The target is an ArnR1-like winged helix-turn-helix domain-containing protein from the TACK group of archaea, and the sequence here may be just one domain of it. The site is a largely helical surface with neighboring loops, mixing charged and hydrophobic side chains.

Target sequence: MREGLPLSEKILQTLHNLCATAPNLARKSEELAQVLQLDIKEVERILDNYSQEGYVKSFVNNEGKKHYYLTGSGIIKVCALFT

Our starting binder, an antibody Fv: VH: DVQLQESGPSLVKPSQTLSLTCSVTGDSITLYYWSWIRKFPGNRLEYMGYVNSSGGATYNPSLKSRISITRDTSKNQYYLDLNSVTTEDTATYYCANSTLDYWGQGTLVTVSA VL: DIVLTQSPATLSVTPGNSVSLSCRASQSVDFVLHWYQQKSHESPRLLIKYADDLESGIPSRFRGRGRGTRFRLSINSVETEDFGMYFCQQSNFRPRTFGGGTKLEIK

In silico complex, binder last:
């Protein structure tokens, strides 16, 4: 288990690794929670904070399921973490 | 509204197992993660671990060999077992939801011979 | 483990005055830092989540700021109901950790 990687970075990296980079590629909160091994409430709260900062966008589908994807700024931020 | 309530013994002898129950009302424990936290004399708080929405648990490494967190979905309860206690385990024990915005009332457990 | 150092340990204030409480992290926790209040014989109460997001139902005289390793909780015009313990808590690294607390007391 990678205990050294901060959660805030792991969440963005996970979106990037899942290619969640456009509305049609957005990922459900439930899937992200399962991949990250985090409670769905915690995942949504962190991602909503990133959305307020412009790194992520979100929408709710007709079943009430929240989806997230990286913005262009979000992709740049994730790439900067690995250089 | 989610409500949590701790229950269990207030006095435990050294070397025994400390066992506590958290009863959850207002939401199903199968939907979210559920935590245990303790507060030592002197105001030091320690996050102990959680049980996830599938019944698996993750523990603070400082407690890994001694701690077990389990649940019973039919009773909407989850549990703390802390083995081989010493007087240093004397604390107020809290249950809480995953985001730590709903807490139980807390229960003082004293470990004394 | 991430160490959160809170200062001062005790802060004495006359009601009506404003205060600022400090929390410093041993390494960056980005924005994943929360503030709790705990009064005698009560459980902790969430005040501020994610550095600066005021929890619903908390008076607007509470304000959080900071990012990375340095965080502050401000209370404008302290009221008598505000006296008690204040803790910061980080969730960016496992295990989650709490600061040692600041006691806010009447001067």
């Amino acid at each position: 288990m990678r205990e050294g990687l901060p959660l805030s970075e792991k969440i963005l990296q996970t979106l990037h690794n899942l290619c969640a980079t456009a509305p049609n590629l957005a990922r459900k909160s439930e899937e992200l929670a399962q991949v990250l091994q985090l409670d769905i409430k915690e995942v949504e709260r962190i991602l909503d904070n990133y959305s307020q900062e412009g790194y992520v966008k979100s929408f709710v589908n007709n079943e009430g399921k929240k989806h997230y994807y990286l913005t262009g700024s979000g992709i740049i931020k994730v790439c900067a973490l690995f250089t | 509204d989610v409500q949590l309530q701790e229950s269990g013994p207030s006095l435990v002898k050294p070397s025994q197992t400390l066992s506590l129950t958290c009863s959850v009302t207002g939401d199903s424990i199968t939907l979210y993660y559920w935590s245990w936290i303790r507060k030592f004399p002197g105001n030091r708080l320690e996050y102990m671990g959680y049980v996830n929405s599938s019944g698996g648990a993750t523990y603070n490494p400082s407690l890994k060999s001694r701690i077990s967190i389990t649940r019973d979905t039919s009773k909407n309860q989850y549990y703390l077992d802390l083995n081989s206690v010493t007087t240093e385990d004397t604390a107020t024990y809290y249950c809480a939801n995953s985001t730590l915005d709903y807490w139980g009332q807390g229960t003082l457990v004293t470990v004394s011979a | 483990d991430i160490v959160l150092t809170q200062s001062p340990a005790t802060l004495s204030v006359t009601p009506g005055n404003s205060v600022s409480l400090s929390c410093r992290a041993s390494q960056s926790v980005d924005f994943v830092l929360h503030w709790y209040q705990q009064k005698s014989h009560e459980s902790p109460r969430l005040l501020i989540k994610y550095a600066d997001d005021l929890e619903s139902g908390i008076p607007s005289r509470f304000r959080g700021r900071g990012r990375g390793t340095r965080f502050r909780l401000s209370i404008n015009s302290v009221e008598t109901e505000d006296f008690g313990m204040y803790f910061c808590q980080q969730s960016n690294f496992r295990p989650r950790t709490f600061g040692g607390g600041t006691k806010l007391e009447i001067k």

Binder residues are labelled heavy or light, and numbering runs sequentially along each chain, with no antibody scheme applied. Every structure and every verdict on binding comes from computation, and none from measurement.

In the starting model, the heavy chain meets the target's Q37 to R45 stretch, while the light chain spans target P6 to S8 and the helix from E42 to E53. This design is our first running best.

## Candidate 1: heavy 33, light 31

How, does heavy Y33K + light F31L change binding?

Prediction: It erodes binding severely.

Heavy Y33 lies against target Q37, L38 and D39 and hydrogen-bonds to the L38 backbone. Light F31 nestles among target S8, I46, N49 and Y50. With both rings gone, no reliable pose emerges, and we cannot apportion the blame.

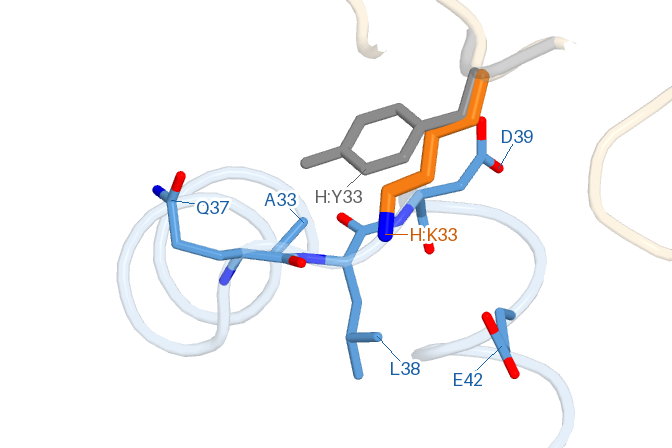
Heavy Y33K laid onto the earlier pose near target Q37, L38 and D39, with the old side chain gray, the new one orange and target residues blue. In every panel, a dashed line is a polar contact in that particular model; the text counts only contacts that most of the models share.

## Candidate 2: heavy 99, light 31

Is it correct to say that heavy T99S + light F31T outperforms the running best?

Prediction: No, it underperforms by a wide margin.

Heavy T99 touches target K41, E42 and R45 and hydrogen-bonds to R45. Serine keeps the hydroxyl but sheds a methyl, while threonine at light 31 replaces a broad ring. Lost packing is a plausible cause, though the new complex is too uncertain to inspect.

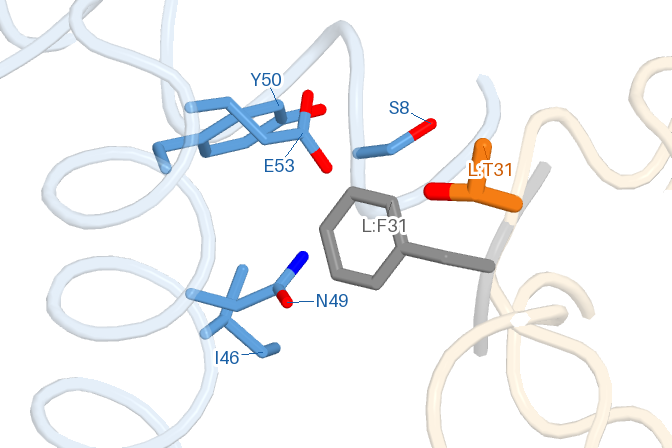
Light F31T with target S8, I46, N49 and Y50.

## Candidate 3: heavy 32

How does heavy Y32K stack up against the running best?

Prediction: Behind it.

In CDR-H1, heavy Y32 rests on target D39, I40 and K41. With lysine, the binder sits differently, and the new residue touches target G4 and P6, hydrogen-bonding to the G4 backbone. Perhaps a positive charge beside target K41 is a poor substitute for the ring.

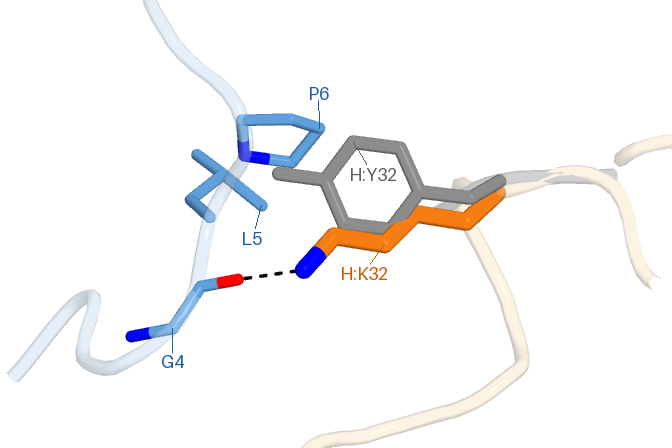
Heavy Y32K near target G4, L5 and P6, with the old binder laid onto the new pose.

## Candidate 4: heavy 33 and 101

Does heavy Y33Q + heavy D101W make this a better binder?

Prediction: No, a worse one.

We give up both the ring against the target's Q37 to D39 loop and the salt bridge from heavy D101 to target R45. The binder relocates: heavy Q33 hydrogen-bonds to the backbone of target L81, and heavy W101 leans on target R2. Either loss could have unsettled the original arrangement.

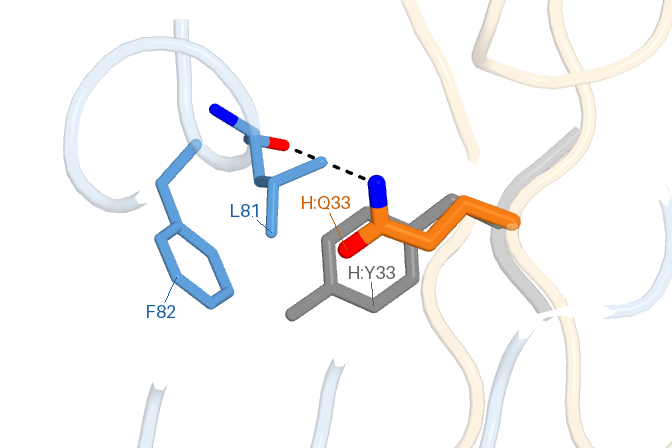
Heavy Y33Q near target L81 and F82, with the old binder laid onto the new pose.

## Candidate 5: heavy 97 and 101

Could heavy N97L + heavy D101E boost affinity for the target?

Prediction: No, it likely reduces binding sharply.

Both sit in CDR-H3, where N97 only grazes target K41 and D101 pairs with target R45. Glutamate keeps the charge, yet the binder can no longer be placed with confidence. The contacts do not explain so large a drop.

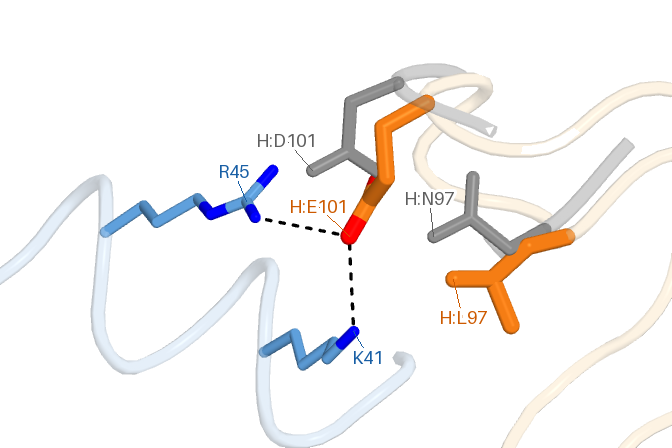
Heavy N97L + heavy D101E with target K41 and R45.

## Candidate 6: light 92

What, briefly, does light N92Y do to binding?

Prediction: It leaves binding about as it is.

In CDR-L3, light N92 hydrogen-bonds to target L7 and S8. The tyrosine instead touches target I76 in a different pose, so we cannot conclude that those hydrogen bonds are dispensable in the original one. The starting design remains the running best.

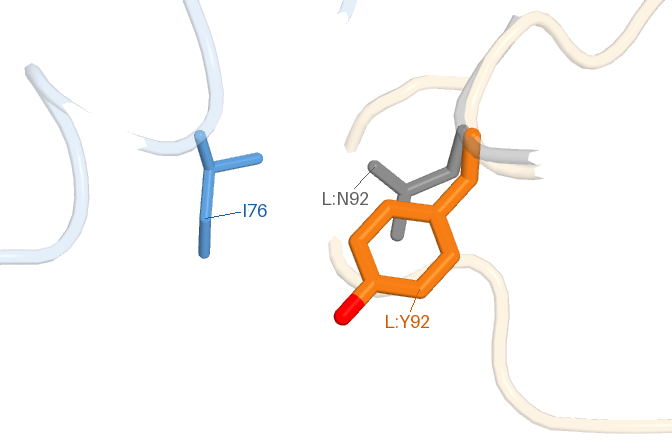
Light N92Y near target I76, with the old binder laid onto the new pose.

## Candidate 7: heavy 33 and 99

Can we say that heavy Y33F + heavy T99I outperforms the running best?

Prediction: Yes, it does, and both mutations carry forward.

Heavy F33 loses the hydrogen bond to target L38 but keeps the loop packing and its own backbone bond to target D39. Heavy I99 stays against target K41 and E42 while letting go of R45. Neither hydroxyl seems essential, and nonpolar groups may suit the carbon stretches of these target side chains. We cannot credit either mutation alone.

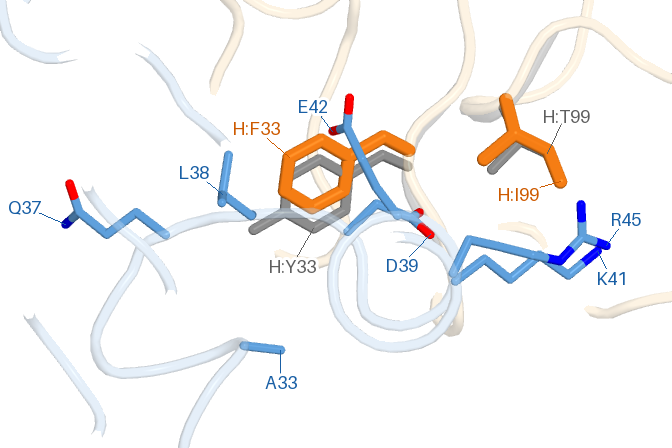
Heavy Y33F + heavy T99I with target Q37, L38, D39, K41, E42 and R45.

## Candidate 8: light 30 and 31

Where does light D30F + light F31Y stand against the running best?

Prediction: Far behind it.

In CDR-L1, light D30 hydrogen-bonds to target S8, which a phenylalanine side chain cannot do. Tyrosine at light 31 adds a hydroxyl to a ring already against target I46, N49 and Y50. Crowding or the lost bond could be responsible, but we have no dependable pose to check.

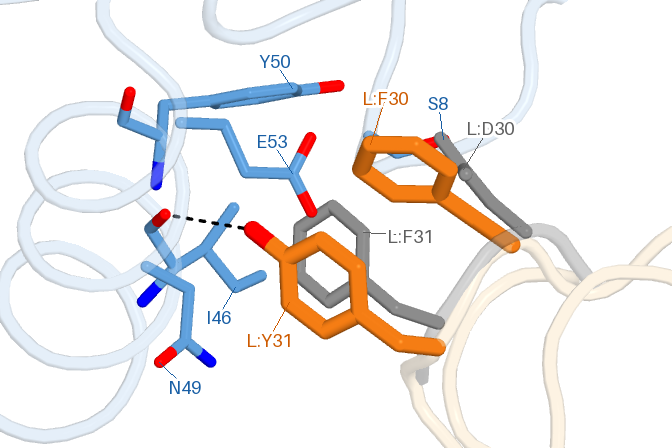
Light D30F + light F31Y with target S8, I46, N49 and Y50.

## Candidate 9: heavy 99

Does heavy I99F give us a better binder?

Prediction: No, a much worse one.

Heavy I99 fits against target K41 and E42, whereas phenylalanine yields no convincing complex. Both are hydrophobic, so this single mutation suggests a limit on size or shape.

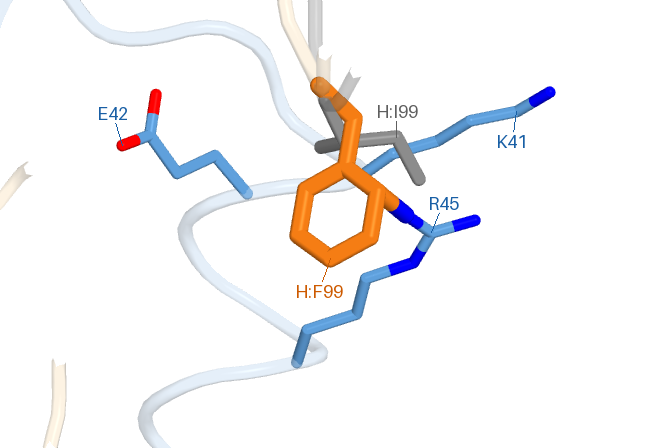
Heavy I99F with target K41, E42 and R45.

## Candidate 10: heavy 33, light 31

Could heavy F33I + light F31L strengthen the hold on the target?

Prediction: No, it likely weakens it greatly.

The rings against target L38 and I46 give way to branched side chains, and the binding geometry becomes uncertain. Hydrophobicity alone appears insufficient at one or both positions.

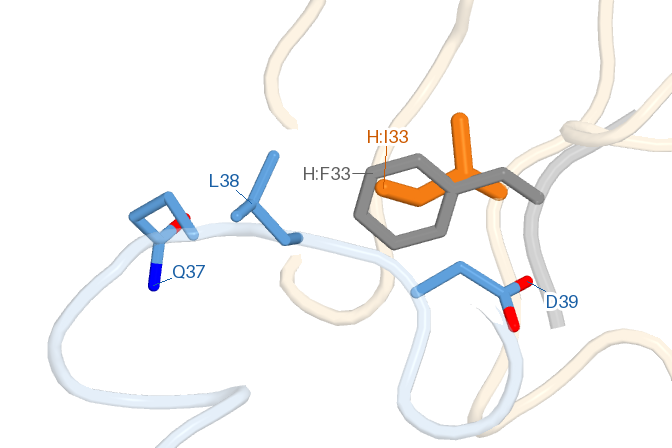
Heavy F33I with target Q37, L38 and D39.

## Candidate 11: light 93

In short, how does light F93L change binding?

Prediction: It erodes binding.

Leucine still touches target P6, as the phenylalanine does, and light K49 gains contact with target R45. Aromatic faces stack well on proline rings, so leucine probably makes a poorer version of the same contact.

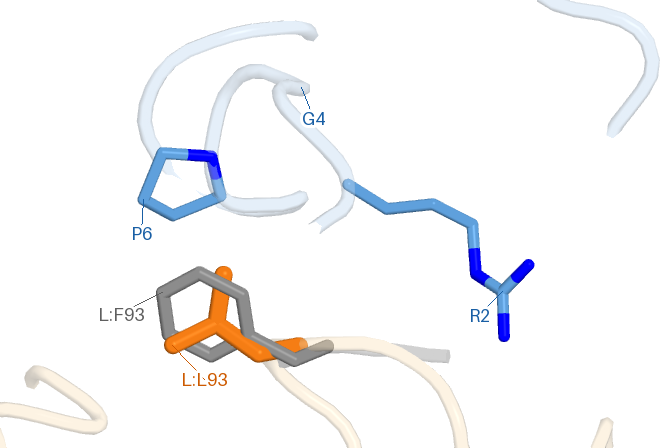
Light F93L with target R2, G4 and P6.

## Candidate 12: light 53

Is it fair to say that light D53K outperforms the running best?

Prediction: Yes, it does, and the mutation carries forward.

In CDR-L2, light D53 has no lasting contact with the target. The longer lysine reaches target N49 and forms a hydrogen bond, which likely explains the gain.

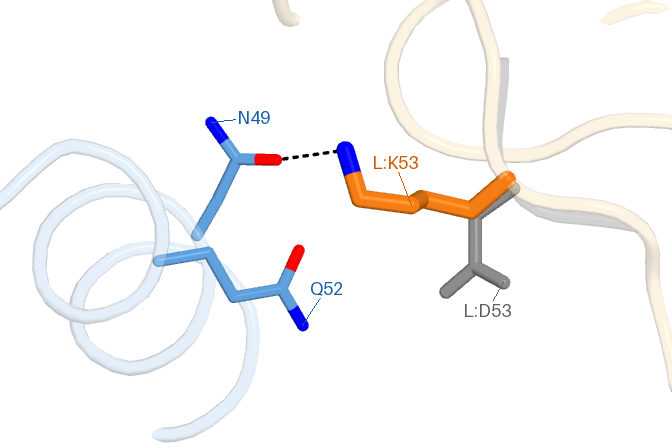
Light D53K with target N49 and Q52.

## Candidate 13: light 50 and 93

How does light Y50I + light F93Y compare with the running best?

Prediction: Ahead of it, so we keep both mutations.

Light Y50 lies on target R45 and I46, whereas isoleucine lies on R45 and N49. Light Y93 keeps a ring on target P6. Around them, heavy I99 now meets target R45, light V32 meets target I46, and light K53 settles against target N49. A close approach of like charges between light K49 and target R45 also disappears. A snugger fit along the helix may be the reason, though the mutations' shares are unknown.

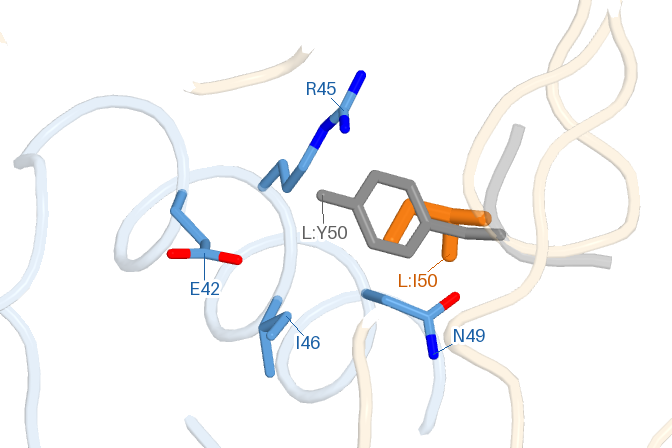
Light Y50I with target E42, R45, I46 and N49.

## Candidate 14: heavy 32, light 49

Does heavy Y32T + light K49N improve this binder?

Prediction: No, it is about the same, and the running best stands.

Heavy T32 merely brushes target D39, where tyrosine covers D39 to K41. Light 49, in the framework, still touches target R45 as asparagine, and light E55 gains a salt bridge to that arginine. A loss and a gain may be cancelling.

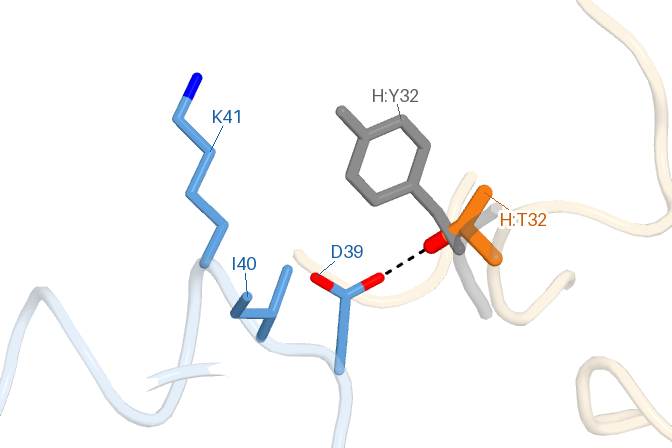
Heavy Y32T with target D39, I40 and K41.

## Candidate 15: heavy 33

Could heavy F33R boost affinity?

Prediction: No, it likely cuts binding steeply.

You might expect arginine to pair with target D39, but no trustworthy pose results. The flat ring against target Q37, L38 and D39 seems to matter more than a complementary charge.

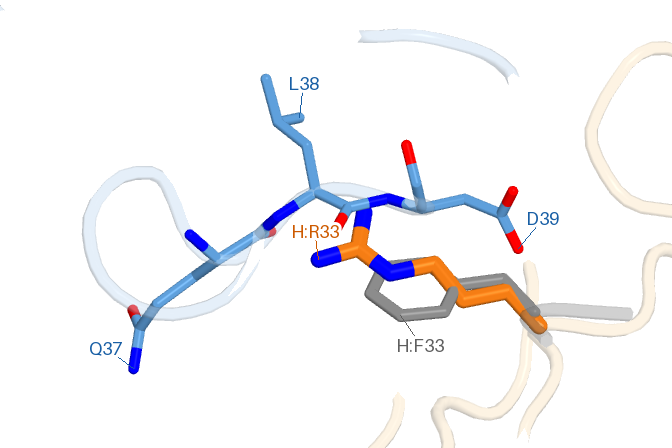
Heavy F33R laid onto the earlier pose near target Q37, L38 and D39.

## What this target wants

The overall best is candidate 13, predicted to bind far better than the start, with a confidently modelled interface. It carries heavy Y33F + heavy T99I + light Y50I + light D53K + light F93Y.

Final sequence: VH: DVQLQESGPSLVKPSQTLSLTCSVTGDSITLYFWSWIRKFPGNRLEYMGYVNSSGGATYNPSLKSRISITRDTSKNQYYLDLNSVTTEDTATYYCANSILDYWGQGTLVTVSA VL: DIVLTQSPATLSVTPGNSVSLSCRASQSVDFVLHWYQQKSHESPRLLIKIADKLESGIPSRFRGRGRGTRFRLSINSVETEDFGMYFCQQSNYRPRTFGGGTKLEIK

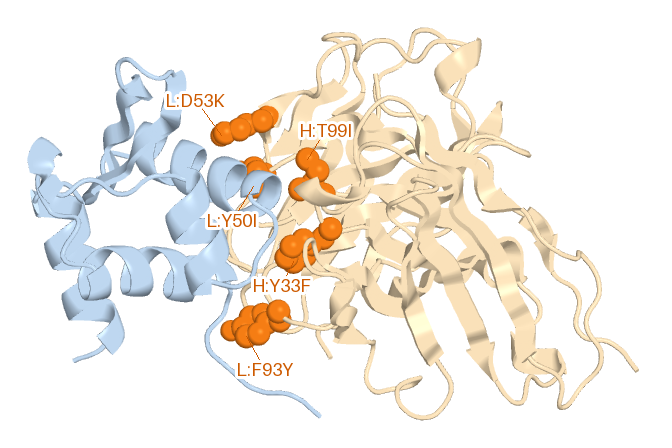
The whole final complex, with the target pale blue, the binder pale orange and side chains that differ from the start as orange spheres.

The predictions favor aromatic rings against the target's loops: phenylalanine at heavy 33 on Q37 to D39, and tyrosine or phenylalanine at light 93 on P6. They also support keeping light F31, although it is only ever changed alongside another residue. Along the target helix, they favor isoleucine at heavy 99 and light 50, each introduced in a pair of mutations, and lysine at light 53, which hydrogen-bonds to target N49 and Q52 in the final model.

Polar contacts complete that model. Heavy S98 bonds to target D39, light D30 and N92 to target S8, and light R96 and R67 form salt bridges with target E42 and E53, respectively.

The predictions argue against losing the ring at heavy 33 or light 93, placing a positive charge at heavy 32 or 33, or putting a bulky ring at heavy 99.